The target is the Helicase XPB/Ssl2 N-terminal domain-containing protein from bacteria.

Target sequence: MTYSPDNALIIQSDRTVLLDVHAPKAEAAQAAIAPFAELVKSPEHIHTYRLSALSIWNARAAGMPVAAMVAALQDHAKYPMPESVAQELEALGQRYGLTTLKAGTGGDLLLQVADTPLAELLQRQEQVGPLLGERLSPTTFAIAQGDRGLLKQALLAAGYPAEDLAGYLTGDELPLELLTLTHSGEPFQI

Starting nanobody, numbered sequentially along the chain: QVQLQESGGGLVQAGGSLRLSCAASGSIFSILLTDWDRQAPGKQRELVATIYNGGSTYYADSVKGRFTISRDNAKNTVYLQMNSLKPEDTAVYYCNAIIQLLSDDAARYWGQGTQVTVSS

This is the structural model for those sequences.
Amino acid sequence: MTYSPDNALIIQSDRTVLLDVHAPKAEAAQAAIAPFAELVKSPEHIHTYRLSALSIWNARAAGMPVAAMVAALQDHAKYPMPESVAQELEALGQRYGLTTLKAGTGGDLLLQVADTPLAELLQRQEQVGPLLGERLSPTTFAIAQGDRGLLKQALLAAGYPAEDLAGYLTGDELPLELLTLTHSGEPFQI
Amino acid sequence: QVQLQESGGGLVQAGGSLRLSCAASGSIFSILLTDWDRQAPGKQRELVATIYNGGSTYYADSVKGRFTISRDNAKNTVYLQMNSLKPEDTAVYYCNAIIQLLSDDAARYWGQGTQVTVSS
Repeated sequence: MTYSPDNALIIQSDRTVLLDVHAPKAEAAQAAIAPFAELVKSPEHIHTYRLSALSIWNARAAGMPVAAMVAALQDHAKYPMPESVAQELEALGQRYGLTTLKAGTGGDLLLQVADTPLAELLQRQEQVGPLLGERLSPTTFAIAQGDRGLLKQALLAAGYPAEDLAGYLTGDELPLELLTLTHSGEPFQI
Repeated sequence: QVQLQESGGGLVQAGGSLRLSCAASGSIFSILLTDWDRQAPGKQRELVATIYNGGSTYYADSVKGRFTISRDNAKNTVYLQMNSLKPEDTAVYYCNAIIQLLSDDAARYWGQGTQVTVSS
């Protein structure tokens, strides 16, 4: 944890990251944090990024571990990074995947929850509880297929972003990846 | 336009103390970070101390325990209290700061320096 004068990032304890666009390593720093930092504003000299819960969770969903996020920040920090930032990123990242959507036998959709206390808490949540179907075990709920998107949004808003491992349950979900039009699975060719 | 002006340098005997000031003036919304650097004759400029927006501080190993950086937000002024001065601390001391303007732009600004001379 040292002073690195060519580095572009100034990391502040409130999870704000300043990027000095004139630093020798500015382009590399921007590329390194883009996967997990939200650009807030980009005037001429200093760009401001936010390490938000959502930006961290989106990076986790894309497969980036929190350790890689912390390493990118440390590698590009001009001044020593505040210890609290690494701790806060670990805490946020650990919330991702405490709930998991999986395909069940026969095409059911299941929500798995990390532990029984969390399952109880989610059942009492105003926006999550009504979307939980039959409780199949202390930590598993049946979910109606049509509620998948609403449940993911409700879990995100409650601070428990779901890892969605249910896969190809509908073609309509593919527009998020820009794959749309297959008409019937032809190619692409495609 | 923002200007930074250092003051408080001078001649002092080894073991003595000085307090440097870095006053910022202009259309300032906030000071996001301030450095004190120094440059001795024939040497490269080096970081001495940093104070972040939230008040956290960083010190070079050569001054840790002897120097203290602090700020007065009401005066837009950052201080460097230098105690137990050694001849090796002789240098021109510079401040620089990342300052957010009232226009919401931010940039780094530099002062012109103040001489500190520590005699044996």

All structures and binding effects described here are computed predictions, not experimental measurements.

Round 1 makes two replacements in the binder's CDR3: I to R at position 98 and R to L at position 108. I98 rests against target I10 and I46, while R108 hydrogen-bonds to target Y79 near the like charge of target K78. The result is a large predicted loss, and the starting sequence remains the working design. The variant has no reliable placement on the target. Putting a charge among hydrophobic side chains is a likely cause, though the two replacements cannot be judged separately.

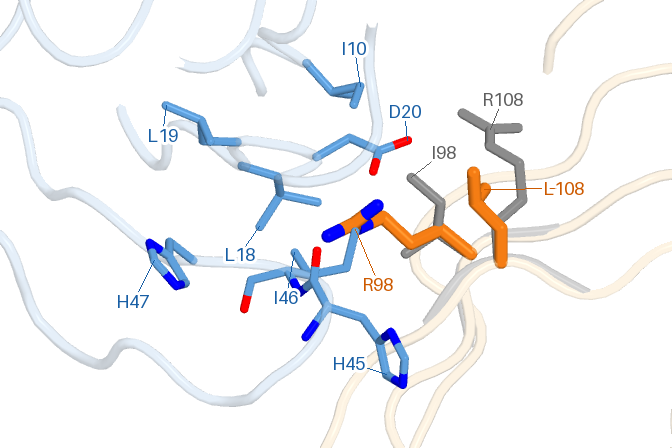
I to R at position 98 and R to L at position 108, overlaid on the earlier pose, with old side chains gray, new ones orange and target residues, including I10, H45 and I46, blue. Dashes in these pictures mark polar contacts in a single prediction; some don't hold up in repeat predictions, and the text doesn't count them.

Round 2 changes L to I at position 32 and D to E at position 35, both in CDR1. L32 touches target L18 and makes a backbone hydrogen bond to target Q12; D35 lies against target Y79 and hydrogen-bonds to it. Predicted affinity decreases sharply, and neither replacement is kept. No dependable bound structure emerges. Both changes preserve chemical character, so altered branching or extra length may be responsible.

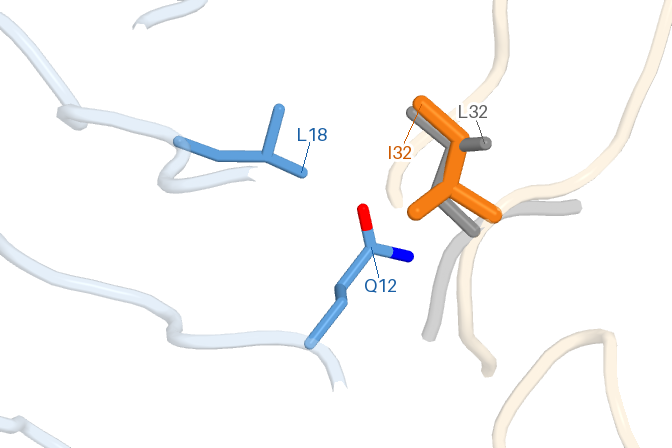
L to I at position 32, beside target Q12 and L18.

Round 3 tries I to L at position 98 alone, where the isoleucine contacts target I10 and I46. Predicted binding is greatly reduced, so I98 stays. The complex is too uncertain to yield contacts. Since leucine matches isoleucine in size and is similarly hydrophobic, this patch probably depends on side-chain shape.

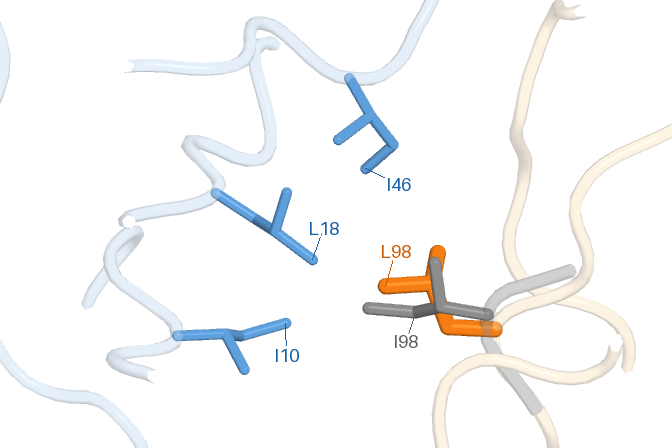
I to L at position 98, with target I10, L18 and I46.

Round 4 combines G to D at position 54 in CDR2 with A to T at position 106 in CDR3. G54 has no consistent target contact, and A106 leans on target I46. Predicted affinity increases, and both replacements enter the working design. D54 now hydrogen-bonds to target S13, while T106 keeps the contact with I46. The new polar link could explain the gain, but so could a fuller fit from threonine.

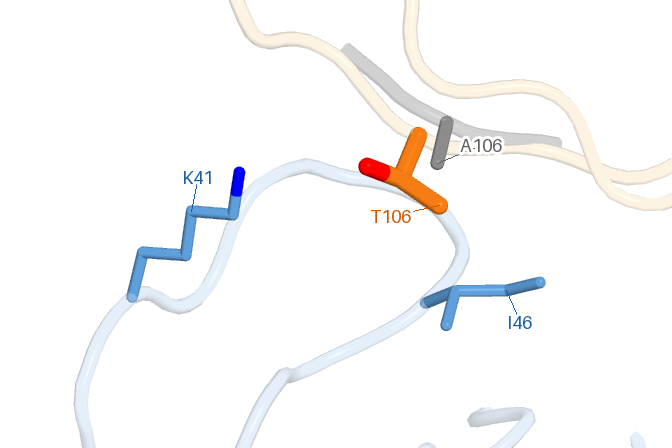
A to T at position 106, near target K41 and I46.

Round 5 makes the replacements Y to H at position 52 in CDR2 and R to P at position 108. Y52 sits against target Y79 and hydrogen-bonds to the backbone of target P80; R108 hydrogen-bonds to Y79, close to target K78. Predicted binding is essentially unchanged, and the pair is not adopted. H52 still touches Y79, and P108 meets target H45 and I46. New packing and relief of charge repulsion may offset the lost hydrogen bonds, or those bonds may contribute little.

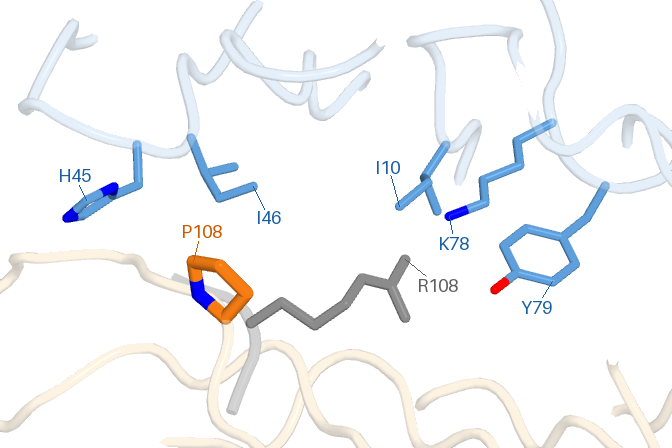
R to P at position 108, with target H45, I46, K78 and Y79.

Round 6 changes L to D at position 32 and L to V at position 33. In the working design, these CDR1 leucines contact target L18 and Y79, respectively. A large predicted loss follows, and both leucines are retained. D32 and V33 touch the same partners, so the contacts alone do not explain it. A carboxylate beside hydrophobic L18 may be costly, or the shorter valine may cover Y79 less well.

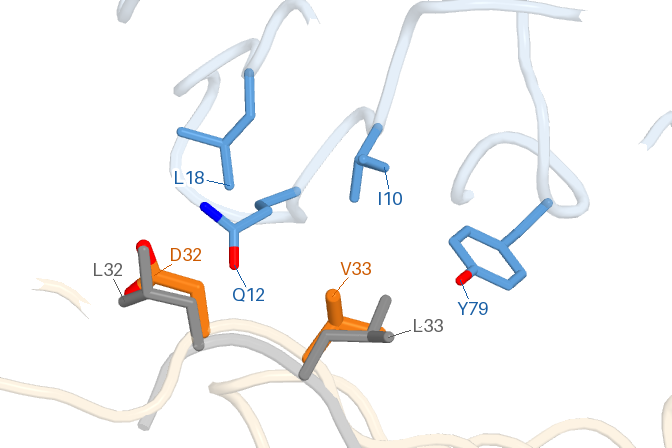
L to D at position 32 and L to V at position 33, with target I10, Q12, L18 and Y79.

Round 7 tests D to L at position 104 in CDR3. The aspartate lies against target K41, holding it through a salt bridge and a backbone hydrogen bond. Predicted affinity decreases steeply, and the replacement is dropped. The variant cannot be placed with confidence. Leucine has no charge to pair with the lysine, which suggests that the salt bridge is an important anchor.

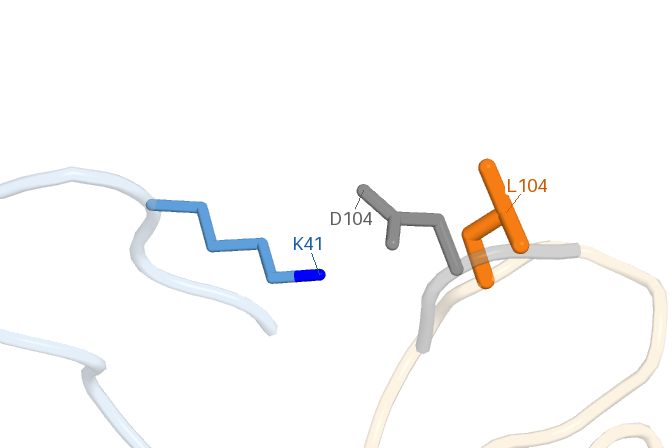
D to L at position 104, next to target K41.

Round 8 pairs I to M at position 98 with D to S at position 104. In the working design, I98 nestles among target I10, L18 and I46, and D104 pairs with target K41. Predicted binding is strongly reduced, leaving the working design as it is. No trustworthy bound arrangement is found. Methionine lacks isoleucine's branched shape and serine lacks aspartate's charge, and either difference could be the cause.

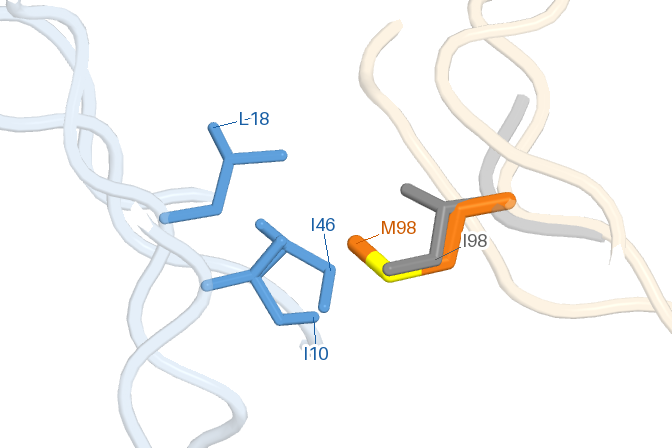
I to M at position 98, among target I10, L18 and I46.

Round 9 changes Y to F at position 52, removing the hydroxyl from a residue that contacts target Y79 and hydrogen-bonds to the backbone of target P80. This brings a predicted gain, and F52 joins the working design. The ring stays against Y79 without the hydrogen bond, and binder L33 picks up a contact with target I10. The ring packing seems to be what matters here; the hydroxyl's bond may not repay the cost of taking it out of water.

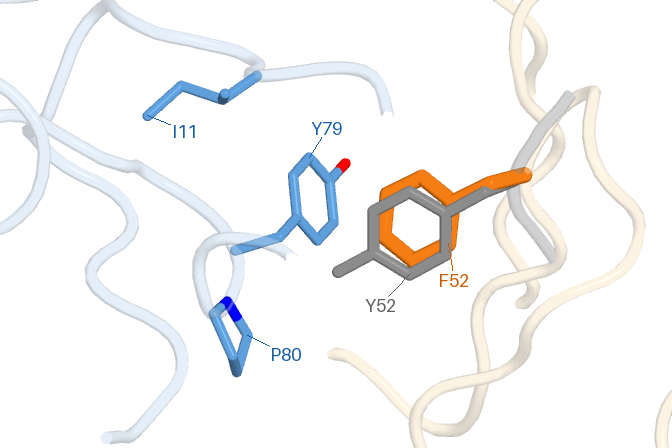
Y to F at position 52, with target I11, Y79 and P80.

Round 10 tries L to Y at position 32, where leucine touches target L18 and makes a backbone hydrogen bond to target Q12. Predicted affinity stays about level, and L32 remains. The tyrosine lies against both Q12 and L18, but the hydrogen bond disappears, as does the contact between binder L33 and target I10. The site appears to accept a larger ring, with broader packing perhaps balancing those losses.

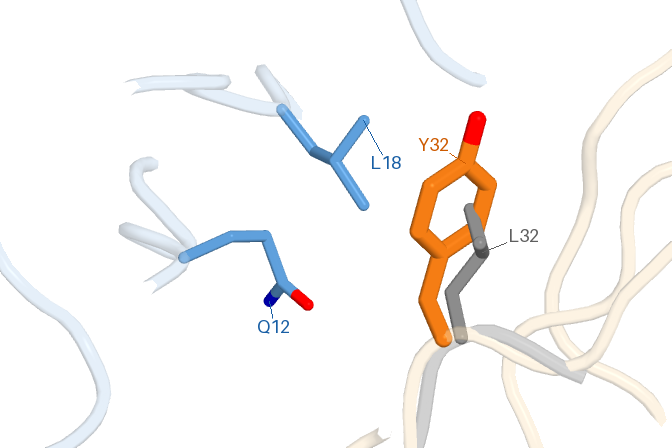
L to Y at position 32, alongside target Q12 and L18.

Round 11 changes L to T at position 101, a CDR3 residue with no lasting target contact. Predicted binding is effectively unchanged, and the replacement is not carried forward. T101 does not engage the target either, which probably explains the tolerance. Elsewhere, binder L33 loses touch with target I10 and binder D104 loses its backbone hydrogen bond to target K41, at little apparent cost.

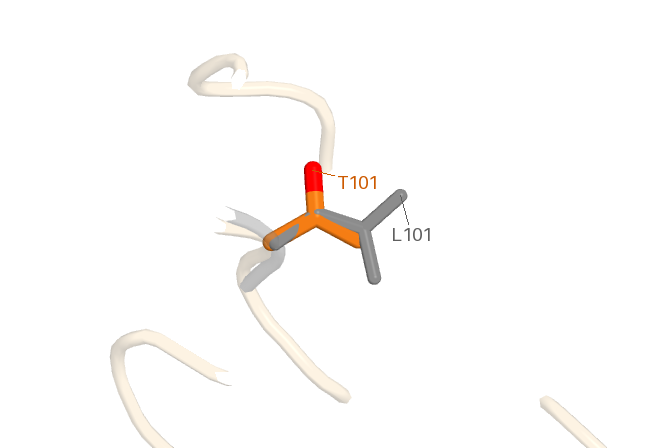
L to T at position 101, with no target residue near enough to draw.

Round 12 introduces D to G at position 104 and A to G at position 107. D104 forms the salt bridge with target K41, and A107 rests on target H45. The outcome is a predicted loss, so both are set aside. G104 keeps only the backbone hydrogen bond to K41, G107 merely grazes target H45 and I46, and binder I98 loses contact with I46. The missing charge, thinner packing and a more flexible CDR3 may all contribute.

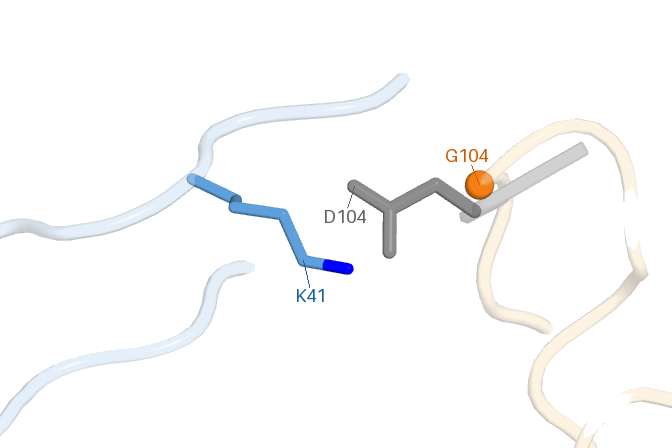
D to G at position 104, beside target K41.

Round 13 combines T to I at position 50 in CDR2 with I to V at position 98. T50 contacts target Y79, while I98 spans target I10, L18 and I46. Predicted affinity decreases, and the working design stands. I50 still meets Y79, but V98 reaches only I46. Binder D35 and L47 also stop packing against Y79, and binder Y58 loses a hydrogen bond to the backbone of target Y3. Valine may underfill its patch, and the bulkier I50 may displace its neighbors.

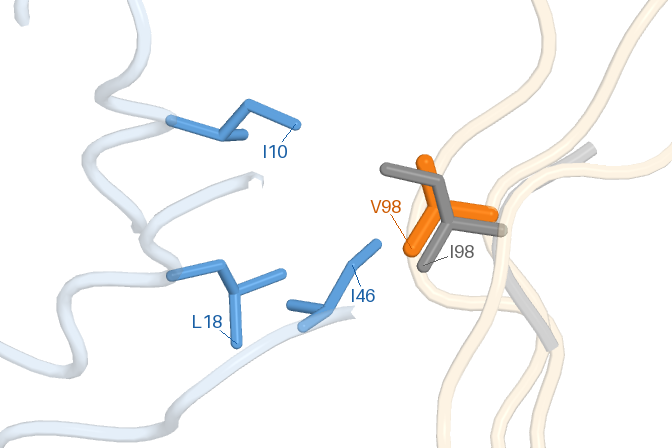
I to V at position 98, with target I10, L18 and I46.

Round 14 couples I to V at position 98 with D to W at position 105. I98 covers target I10, L18 and I46, whereas D105 only brushes target P43 and E44. Predicted binding is reduced, and neither replacement is taken up. W105 settles against target E44 and H45, while V98 again contacts only I46. The recurring pattern points toward the shortened side chain, although valine is not tested alone.

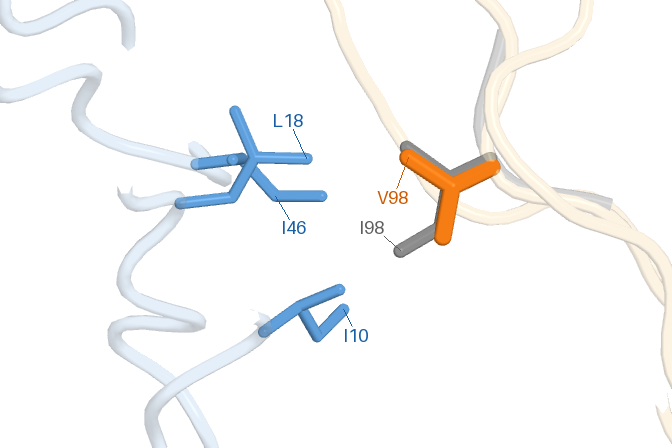
I to V at position 98 in this variant, near target I10, L18 and I46.

Round 15 changes F to W at position 52 and I to F at position 98. F52 lies on target Y79, and I98 on target I10, L18 and I46. The predicted loss is large, and both replacements are discarded. No credible binding geometry is obtained. Both side chains grow, so crowding at either site is plausible, and it would fit the sensitivity already seen at position 98.

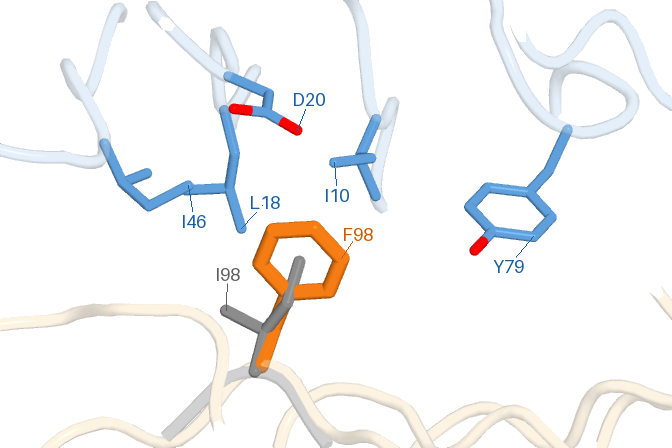
I to F at position 98, with target I10, L18, I46 and Y79.

The best design overall is the working design from round 9, carrying Y to F at position 52, G to D at position 54 and A to T at position 106. Its predicted binding is greatly improved over the start, and its interface is modelled with confidence.

Final sequence: QVQLQESGGGLVQAGGSLRLSCAASGSIFSILLTDWDRQAPGKQRELVATIFNDGSTYYADSVKGRFTISRDNAKNTVYLQMNSLKPEDTAVYYCNAIIQLLSDDTARYWGQGTQVTVSS

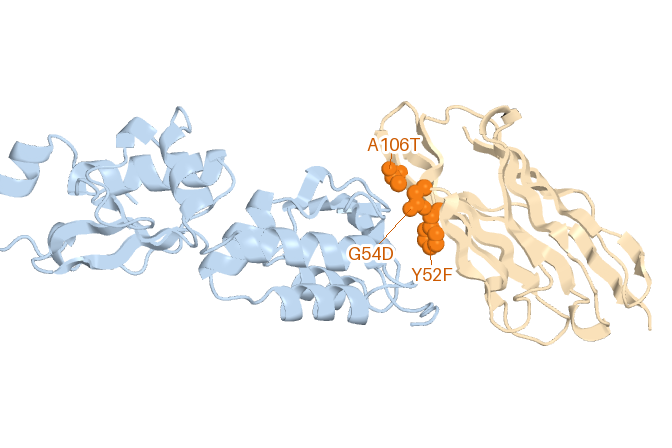
The whole final complex, with the target pale blue, the binder pale orange and side chains that differ from the start as orange spheres.

The predictions favor a binder that fits the hydrophobic strand residues I10, L18 and I46 of the target, pairs with its K41 and surrounds its loop residue Y79. Binder position 98 is best served by isoleucine: even leucine gives a large predicted loss, and every other variant changed there also falls behind. Position 104 favors aspartate, probably for its salt bridge to K41.

Around target Y79, the interface rests on binder L33, D35, L47, T50 and F52, with phenylalanine preferred to tyrosine at position 52. Binder Y58 extends this surface to target Y3 and P80. Position 32 accepts leucine or tyrosine against target L18, and binder D54 and T106 are favored as a pair, meeting target S13 and I46.

The predictions argue against reshaping position 98 or removing the charge at position 104. With less certainty, since these changes come only in pairs, they also disfavor an acid at position 32, a longer one at position 35 and glycines at the CDR3 contact positions.